The target was an SCP-like protein from Teladorsagia circumcincta.

Target sequence (residues unprefixed below): MTDEIRNRALEAHNYRRSRLANGFVKNKNKKNLPKASDMLGMIYSCEMENTAMASAKRCSIRQDPTLPPDVQENHYLVPKDSTSQTSEQALITAIKHWWSQIRETGGIGHGVTFTSYNLGKPIEWFTRMAWATTQYVGCAATPCGSNLWGVVCHYKPGGNILGEHLYKKGDPCTACPPSYQCTERKLCSPA

Starting antibody Fv (heavy chain H: and light chain L:, each numbered sequentially): VH: QVQLLESGGKLVKPGGSLRLSCAASGFTFSTYYMIWIRQAPGKGLEWISYIWSDENFPIYADSLMGRFTISRDNAKNSLYLQMNSLRTEDTAVYYCARRVYRFDLDGSISRVIDHWGQGTLVTVSS VL: DIVMTQSPLSLPVTPGEPASISCRSSQSLVDDDGDTLLEWYLQKPGQSPQLLIYLASKRASGVPDRFSGSGSGTDFTLKISRVEAEDAGVYYCMQSFDGQKTFGGGTKVEIK

The two are predicted to dock like this:
């Protein structure tokens, strides 16, 4: 992982969170999800990157079972299609794959509530990325033999809390936490 | 060396059931989305369903009304399609296919169906 | 579901002449990254389909330069600059934008 790749991963998350907060993300039913009033801009975390790298090196199709309850993981084993694929490309592929579940598999509607219907389904990848109060992200992409990349992102504080909303509905930045300011992308960021 | 081989197609009466199989080789089966697509005689291609690894939720074409179930066994490198309450309009060649992300030098990423099996014919007739 | 409409349904072509196939989607196929999730497949007589074009305009490995794809949004075109006998078959467009994957109805290219 390089600072360039870290910045790419962070931007890929915050761009998508900004589009969601501004009401530009459609669900599987072709309906825009409501605007978010409290969407945090994520901050890149070297601590989360280190735990993500340890998980990525397992080269597993399964989530790391040893994570604390306040840390969430997205993972993907990305097949190499040619010898020209880079770790950066694998990381962006995984992020795109996880976010696309709002269109592909669905399960989140106008209520923006994480329910038991969502448990154990690919929509969990989207909801971890979209969780308004998750502030820290760190990612890793590592070779898994000659034909795969192991890609993992860790999120803290973790979302996907059963019965809770992904975010508060409302105009962007109107419910930012105390001492947070609204960015140009309409995300809540520490002052 | 990617190979996909469908089997199990045969003549079945309306209301019957049939299970199709697809044997995969030449790639790490467990990391790919697998797809069923069918083609009625003289007609176009119709997507049926796809499934990804043990943690995936299978997705079906809305038109199938819950009659079909896709499953996979990664230990046997096999994909399955269970078809119930068969109708004459289910008569088709059924293809097993593999979906892969394709990377381009400009950083673009797409999802493509890069390998198709040869198909297995299902005939539903009284 | 996203409706994919192809025209013409049948296209007889003299070898060496150009061919053009149209595909129209009922909504935009451009994703959040600006990628157009439209593919073209060819099914030659007696064969399974094969990938020709992805991302609306990019040729798959081994596809000759005479094939080109264009378009963005909802209107797409596949062109063959000089048709050869081996190009006969049915051409399908497909959208991969939505969870409900849909194909166009197909365009049968016949060599006169």
């Amino acid at each position: 992982m390089t600072d360039e790749i870290r910045n790419r991963a962070l931007e890929a998350h915050n761009y998508r969170r900004s589009r969601l907060a501004n009401g530009f993300v459609k669900n599987k039913n072709k309906k825009n999800l409501p605007k978010a009033s409290d969407m945090l801009g994520m901050i890149y975390s070297c601590e989360m990157e280190n735990t993500a790298m340890a998980s990525a090196k397992r080269c597993s199709i399964r989530q790391d079972p040893t994570l604390p309850p306040d840390v969430q993981e997205n993972h993907y084993l990305v097949p190499k299609d040619s010898t020209s694929q880079t770790s950066e490309q694998a990381l962006i592929t995984a992020i795109k794959h996880w976010w696309s579940q709002i269109r592909e598999t669905g399960g989140i509607g106008h209520g923006v509530t994480f329910t038991s219907y969502n448990l154990g389904k690919p929509i969990e990848w989207f909801t971890r990325m979209a969780w308004a109060t998750t502030q820290y992200v760190g990612c890793a992409a590592t070779p898994c033999g000659s034909n795969l990349w192991g890609v993992v992102c860790h999120y803290k504080p973790g979302g996907n809390i059963l019965g809770e909303h992904l975010y508060k509905k409302g105009d962007p930045c109107t419910a930012c936490p105390p001492s947070y300011q609204c960015t140009e992308r309409k995300l809540c960021s520490p002052a | 060396q990617v190979q996909l081989l469908e089997s199990g197609g045969k003549l079945v009466k309306p209301g019957g059931s049939l299970r199709l199989s697809c044997a995969a080789s030449g790639f790490t089966f467990s990391t790919y989305y697998m797809i069923w697509i069918r083609q009625a005689p003289g007609k176009g291609l119709e997507w049926i369903s796809y499934i990804w690894s043990d943690e995936n939720f299978p997705i079906y074409a809305d038109s199938l009304m819950g009659r079909f179930t896709i499953s996979r066994d990664n230990a046997k490198n096999s994909l399955y399609l269970q078809m119930n309450s068969l109708r004459t309009e289910d008569t088709a060649v059924y293809y097993c296919a593999r979906r892969v992300y394709r990377f381009d030098l400009d950083g673009s990423i797409s999802r493509v169906i890069d390998h198709w099996g040869q198909g297995t014919l299902v005939t539903v007739s009284s | 579901d996203i409706v994919m409409t192809q025209s013409p349904l049948s296209l007889p072509v003299t070898p060496g002449e150009p061919a053009s196939i149209s595909c129209r989607s009922s909504q935009s196929l451009v994703d959040d990254d600006g990628d157009t999730l439209l593919e073209w497949y060819l099914q030659k007589p007696g064969q399974s389909p094969q990938l020709l074009i992805y991302l609306a305009s990019k040729r798959a490995s081994g596809v000759p330069d005479r094939f080109s794809g264009s378009g963005s949004g909802t209107d797409f075109t596949l062109k063959i600059s000089r048709v050869e006998a081996e190009d006969a078959g049915v051409y399908y467009c497909m959208q991969s934008f939505d969870g409900q994957k849909t194909f166009g109805g197909g365009t049968k290219v016949e060599i006169k």

Every structure and binding outcome here came from computation rather than experiment.

## Candidate 1

With H:S30G + L:D32P, recognition of the target was predicted to deteriorate. In CDR-L1, proline kept the backbone hydrogen bond to Tyr15 but could not reproduce the salt bridge from L:Asp32 to Arg19, the likeliest cost. H:Gly30 only grazed Ile61, where serine had made no stable contact. The starting design remained the template, the base for further substitutions.

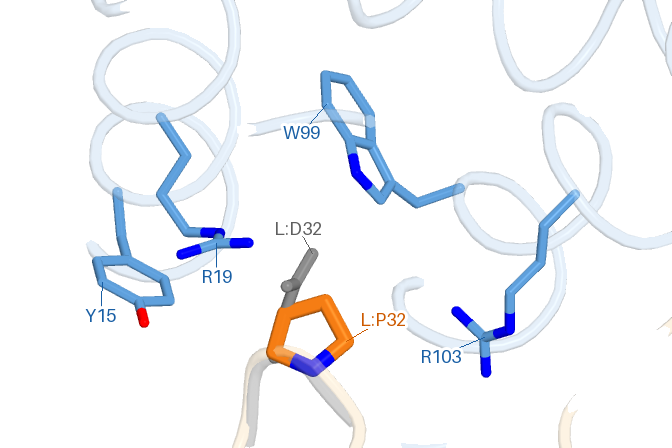
L:D32P near Tyr15 and Arg19, with the old side chain gray, the new one orange and target residues blue. These views use one predicted model apiece and draw its polar contacts as dashes; a bond that most other predictions lack is treated as absent in the text.

## Candidate 2

Carrying H:E55L + H:I109L, the binder was predicted to outperform the template. In CDR-H3, H:Ile109 had rested against helical Ile92 and Thr93. Leucine lay along Thr93 and Lys96, adding a backbone hydrogen bond to the latter, while H:Phe103 picked up Ile92. In CDR-H2, H:Leu55 had no consistent partner in this model, replacing a glutamate that only brushed Arg62. A better fit along the helix may have helped, though neither substitution was isolated. Both were carried forward.

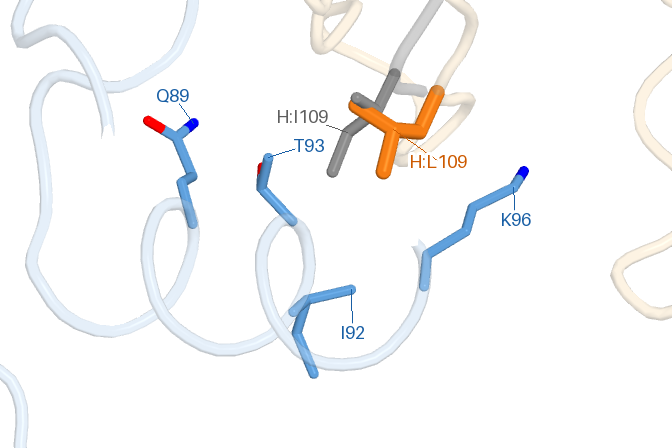
H:I109L beside Ile92, Thr93 and Lys96.

## Candidate 3

For H:Y101V + L:D98Y, predicted affinity declined from the template. H:Tyr101 in CDR-H3 had spanned Tyr76, Thr93 and His97 and hydrogen-bonded to His97; the shorter valine reached only His97. In CDR-L3, L:Tyr98 lay against Lys30 and Arg103 but gave up the aspartate's salt bridge to Lys30. Either loss could have contributed, and neither substitution was kept.

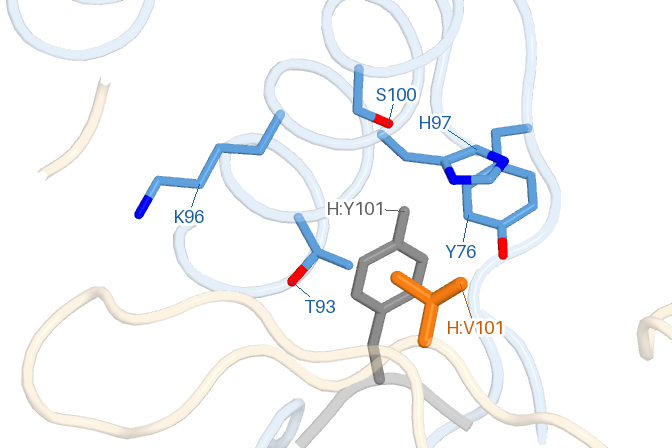
H:Y101V with Tyr76, Thr93 and His97.

## Candidate 4

Once H:T31V + H:F57Y were made, recognition was expected to improve. Position H:31 in CDR-H1 still met Leu77 and Leu148, and the ring at H:57 in CDR-H2 still covered Thr105, Lys121 and Pro122. The unchanged contacts did not explain the gain, although exchanging threonine's hydroxyl for a methyl plausibly suited the leucine patch. This became the template.

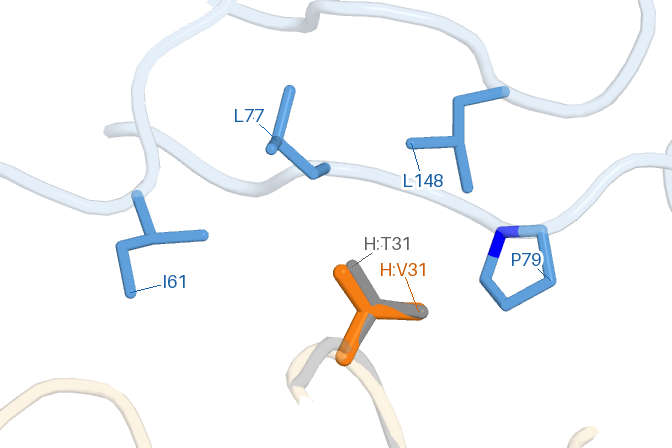
H:T31V next to Leu77, Pro79 and Leu148.

## Candidate 5

With H:D54E + L:F97Y, the binder was predicted to perform like the template. The longer acid in CDR-H2 stayed against Trp125. In CDR-L3, tyrosine preserved phenylalanine's contact with Arg103 and its backbone hydrogen bond, while the added hydroxyl found no partner. These conservative substitutions were not adopted in this round.

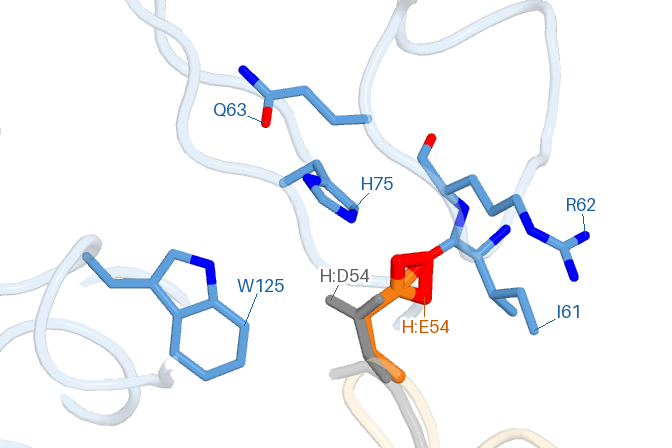
H:D54E near His75 and Trp125.

## Candidate 6

Predicted affinity for H:Y50F + H:L55W + H:Y101E + L:Q100Y showed no real departure from the template. H:Leu55, by then settled against Lys121, Pro122 and Trp125, became a tryptophan that also reached Gly120 and Glu124. However, H:Phe50 lacked the hydroxyl that had bonded to Glu104, and H:Glu101 retained only His97 while bringing a like charge near Glu104. Neither residue at L:100 engaged the target. The broader tryptophan contact may have offset the losses, and the template stood.

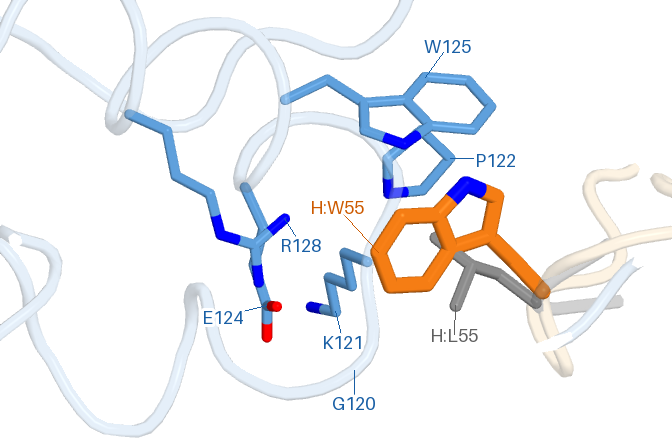
H:L55W with Gly120, Lys121, Pro122, Glu124 and Trp125.

## Candidate 7

After H:W52E + H:D54E + H:V100L + L:F97Y, recognition was predicted to improve. H:Trp52 in CDR-H2 had only skimmed His97 in the template, whereas glutamate lay against Pro122. In CDR-H3, H:Leu100 reached Asp81, which valine had not. Nearby, H:Tyr33 gained a hydrogen bond to His97 and H:Arg102 fitted closer to Asp81.

H:Glu54 and L:Tyr97 kept their predecessors' contacts and had been neutral together in candidate 5. That pointed to H:W52E, H:V100L or an effect of the combination. All four were carried forward.

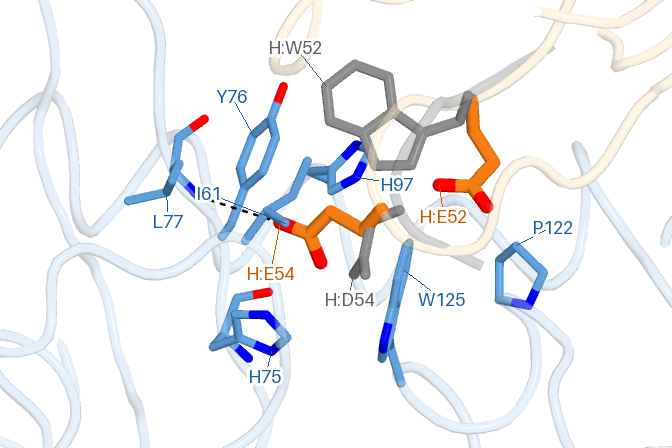
H:D54E and H:W52E near His97, Pro122 and Trp125.

## Candidate 8

Bearing H:R102K + H:S110A, the binder was expected to match the template. Lysine preserved the CDR-H3 salt bridge to Asp81 with less of arginine's close contact, and position H:110 stayed clear of the target. Elsewhere, Lys96 lost its backbone hydrogen bond with H:Leu109 and its salt bridge with L:Asp31, at no evident cost. The template was retained.

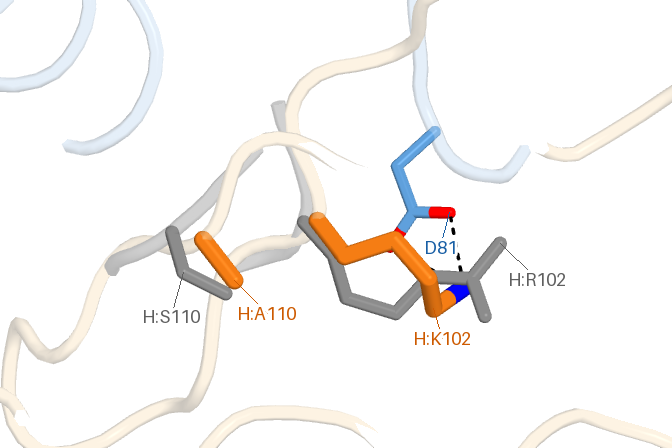
H:R102K and H:S110A, with Asp81.

## Candidate 9

For H:V31Y + H:Y101L, predicted affinity fell far below the template. Leucine at H:101 still touched Tyr76, Thr93 and His97 but could not hydrogen-bond to His97. H:Tyr31 traded valine's contact with Pro79 for Ile61, and both H:Glu54 and H:Leu55 left Trp125. The larger residue may have displaced the neighboring CDR-H2, but the loss could not be assigned to one substitution. Both were dropped.

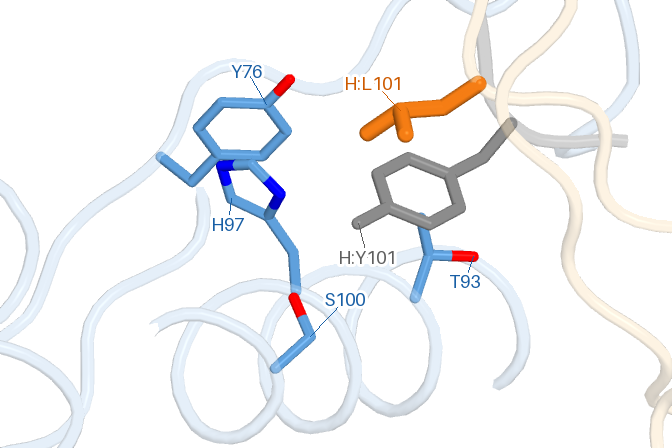
H:Y101L among Tyr76, Thr93 and His97.

## Candidate 10

With H:Y32H + H:S53V + H:Y57F + H:F103V, recognition was predicted to weaken. In CDR-H3, H:Phe103 had covered Gln89 and Ile92, while valine reached only Gln89, suggesting a loss of hydrophobic contact. H:His32 stayed on Pro79, and H:Val53 made firmer contact with Ile61 than serine had. H:Phe57 kept the same partners but reversed part of candidate 4. None was retained.

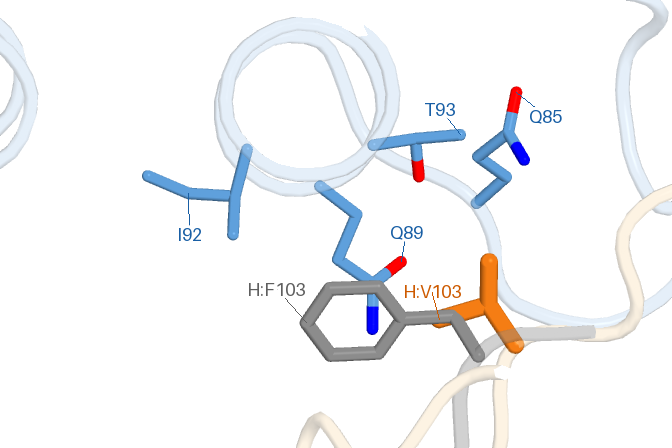
H:F103V beside Gln89 and Ile92.

## Candidate 11

Given H:S30W + H:V31Y + H:L55V + L:S96G, the binder was predicted to underperform the template. H:Trp30 reached Leu77 and Leu148, which serine had not, but H:Tyr31 kept only Leu148 of valine's partners. The shorter H:Val55 lost Lys121, and L:96 remained marginal to Glu104. H:Arg102 also parted from Asp81. As in candidate 9, bulk in CDR-H1 seemed to rearrange contacts without improving the fit. The template stood.

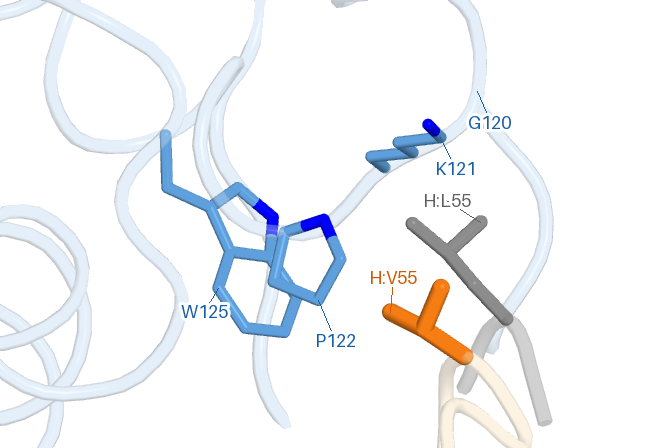
H:L55V near Lys121, Pro122 and Trp125.

## Candidate 12

Predicted affinity for H:P58A + H:R102K was about level with the template. Position H:58 in CDR-H2 made no contact before or after. This time H:Lys102 only brushed Asp81 and Ser82, without a salt bridge. The similar outcome suggested that this charge pair was not essential. Neither substitution was adopted.

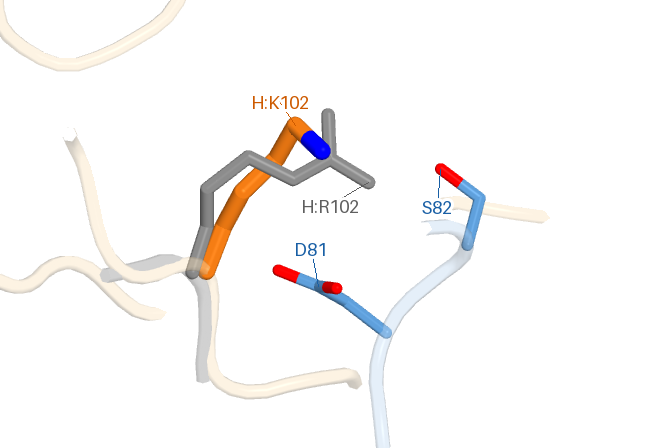
H:R102K with Asp81 and Ser82.

## Candidate 13

Under H:Y57D + H:Y101V + H:R102N + L:S96K, predicted recognition deteriorated sharply. The complex could not be modelled reliably, so the new contacts were unknown. The substitutions removed the rings that had covered Pro122 and His97, took away the charge facing Asp81, and put a long lysine where serine had skirted Glu104. Losing both aromatic surfaces was a plausible cause. The candidate was discarded.

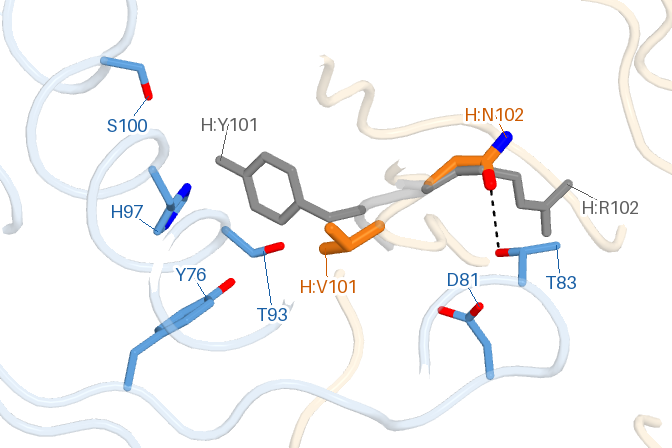
H:Y101V and H:R102N, with Tyr76, Asp81, Thr93 and His97.

## Candidate 14

With H:V31W + H:Y50F + H:Y57D + H:R102Y, the binder was predicted to fall far short of the template. Again no dependable pose emerged. Tryptophan added bulk where valine had fitted Leu77, Pro79 and Leu148, and the groups that had bonded to Glu104 and Asp81 were removed. H:Y57D, shared with candidate 13, was a suspect because a small acid would poorly replace a ring over Pro122, but it was never tested alone. The template was unchanged.

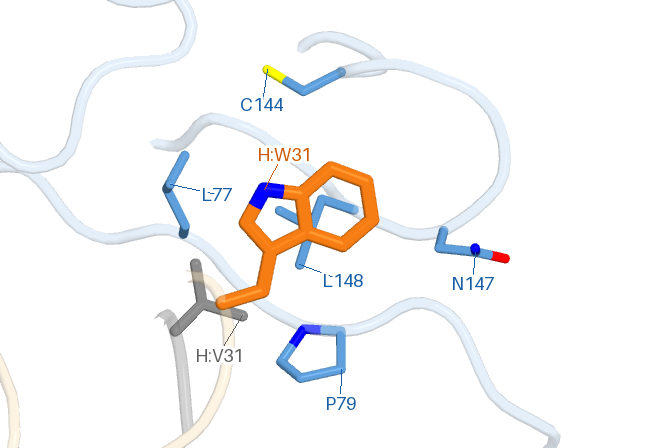
H:V31W with Leu77, Pro79 and Leu148.

## Candidate 15

For H:Y32F + H:L105P, predicted affinity held at about the template's level. Phenylalanine in CDR-H1 met Pro79 as tyrosine had, suggesting that the hydroxyl added little. Position H:105 in CDR-H3 had no lasting target contact as leucine or proline. Neither substitution was kept.

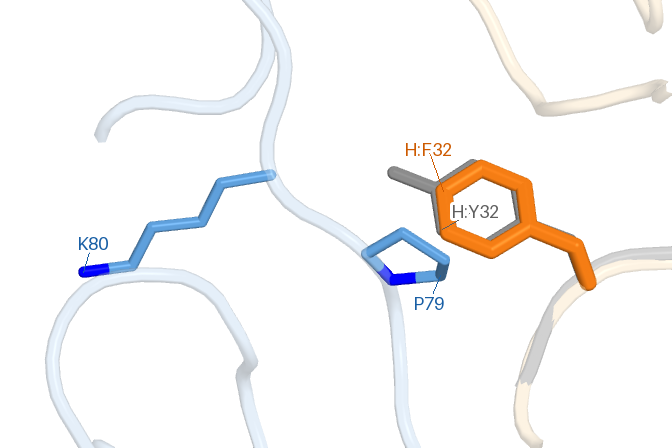
H:Y32F beside Pro79 and Lys80.

## Candidate 16

With H:E54T + H:L109Q in place, recognition was expected to continue essentially unaltered. H:Thr54 kept Trp125 and added His75. H:Gln109 preserved leucine's contacts with Thr93 and Lys96 and hydrogen-bonded to Thr93. Meanwhile, H:Tyr101 lost its hydrogen bond to His97, H:Phe103 left Ile92 and H:Arg111 lost its salt bridge to Glu104. Gains and losses may have balanced, and the template stayed.

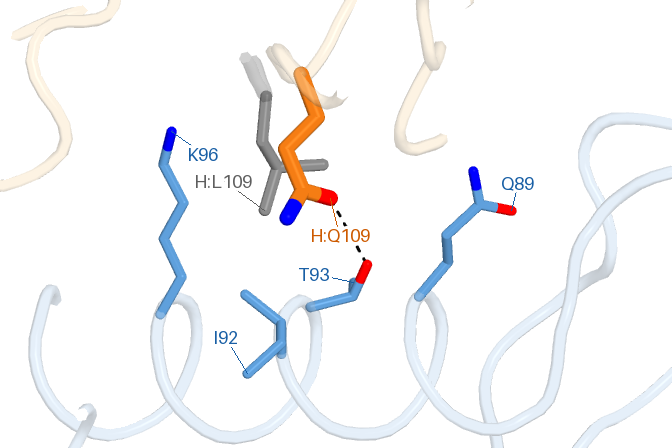
H:L109Q next to Thr93 and Lys96.

## Final design and target preferences

Candidate 7 was the best overall, with a confidently modelled interface and predicted binding far better than the start. It carried H:T31V + H:W52E + H:D54E + H:E55L + H:F57Y + H:V100L + H:I109L + L:F97Y.

Final sequence: VH: QVQLLESGGKLVKPGGSLRLSCAASGFTFSVYYMIWIRQAPGKGLEWISYIESELNYPIYADSLMGRFTISRDNAKNSLYLQMNSLRTEDTAVYYCARRLYRFDLDGSLSRVIDHWGQGTLVTVSS VL: DIVMTQSPLSLPVTPGEPASISCRSSQSLVDDDGDTLLEWYLQKPGQSPQLLIYLASKRASGVPDRFSGSGSGTDFTLKISRVEAEDAGVYYCMQSYDGQKTFGGGTKVEIK

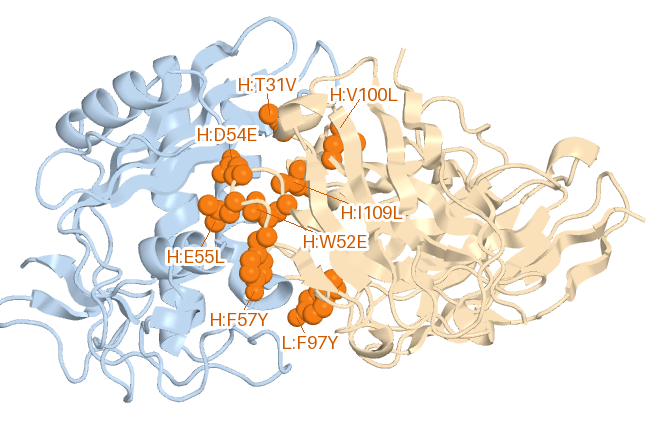
The final complex, with the target pale blue, the binder pale orange and side chains differing from the start as orange spheres.

The predictions favored a light chain that met the target's basic residues with acids: L:Asp32 at Arg19, L:Asp33 at Arg16, L:Asp31, L:Asp33 and L:Asp35 around Lys96, and L:Asp98 at Lys30. Both candidates that removed one of these acids fared worse. Glu104 was met by H:Tyr50, H:Arg111 and L:Lys101, and Arg103 by an aromatic residue at L:97.

On the heavy chain, they favored compact valine at H:31 against Leu77 and Leu148, leucine or possibly tryptophan at H:55, and tyrosine at H:57 over Lys121 and Pro122. Glutamate at H:52 and leucine at H:100 were favored as part of one combination. Along the helix from Gln89 to His97, the preferred residues were H:Tyr101, H:Phe103 and leucine or glutamine at H:109. Position H:54 tolerated aspartate, glutamate or threonine, and H:102 either arginine or lysine.

The choices to avoid, all judged in combination with other substitutions, were large aromatics at H:31, aspartate at H:57, aliphatic replacements for H:Tyr101 or H:Phe103, and loss of the acids at L:32 and L:98.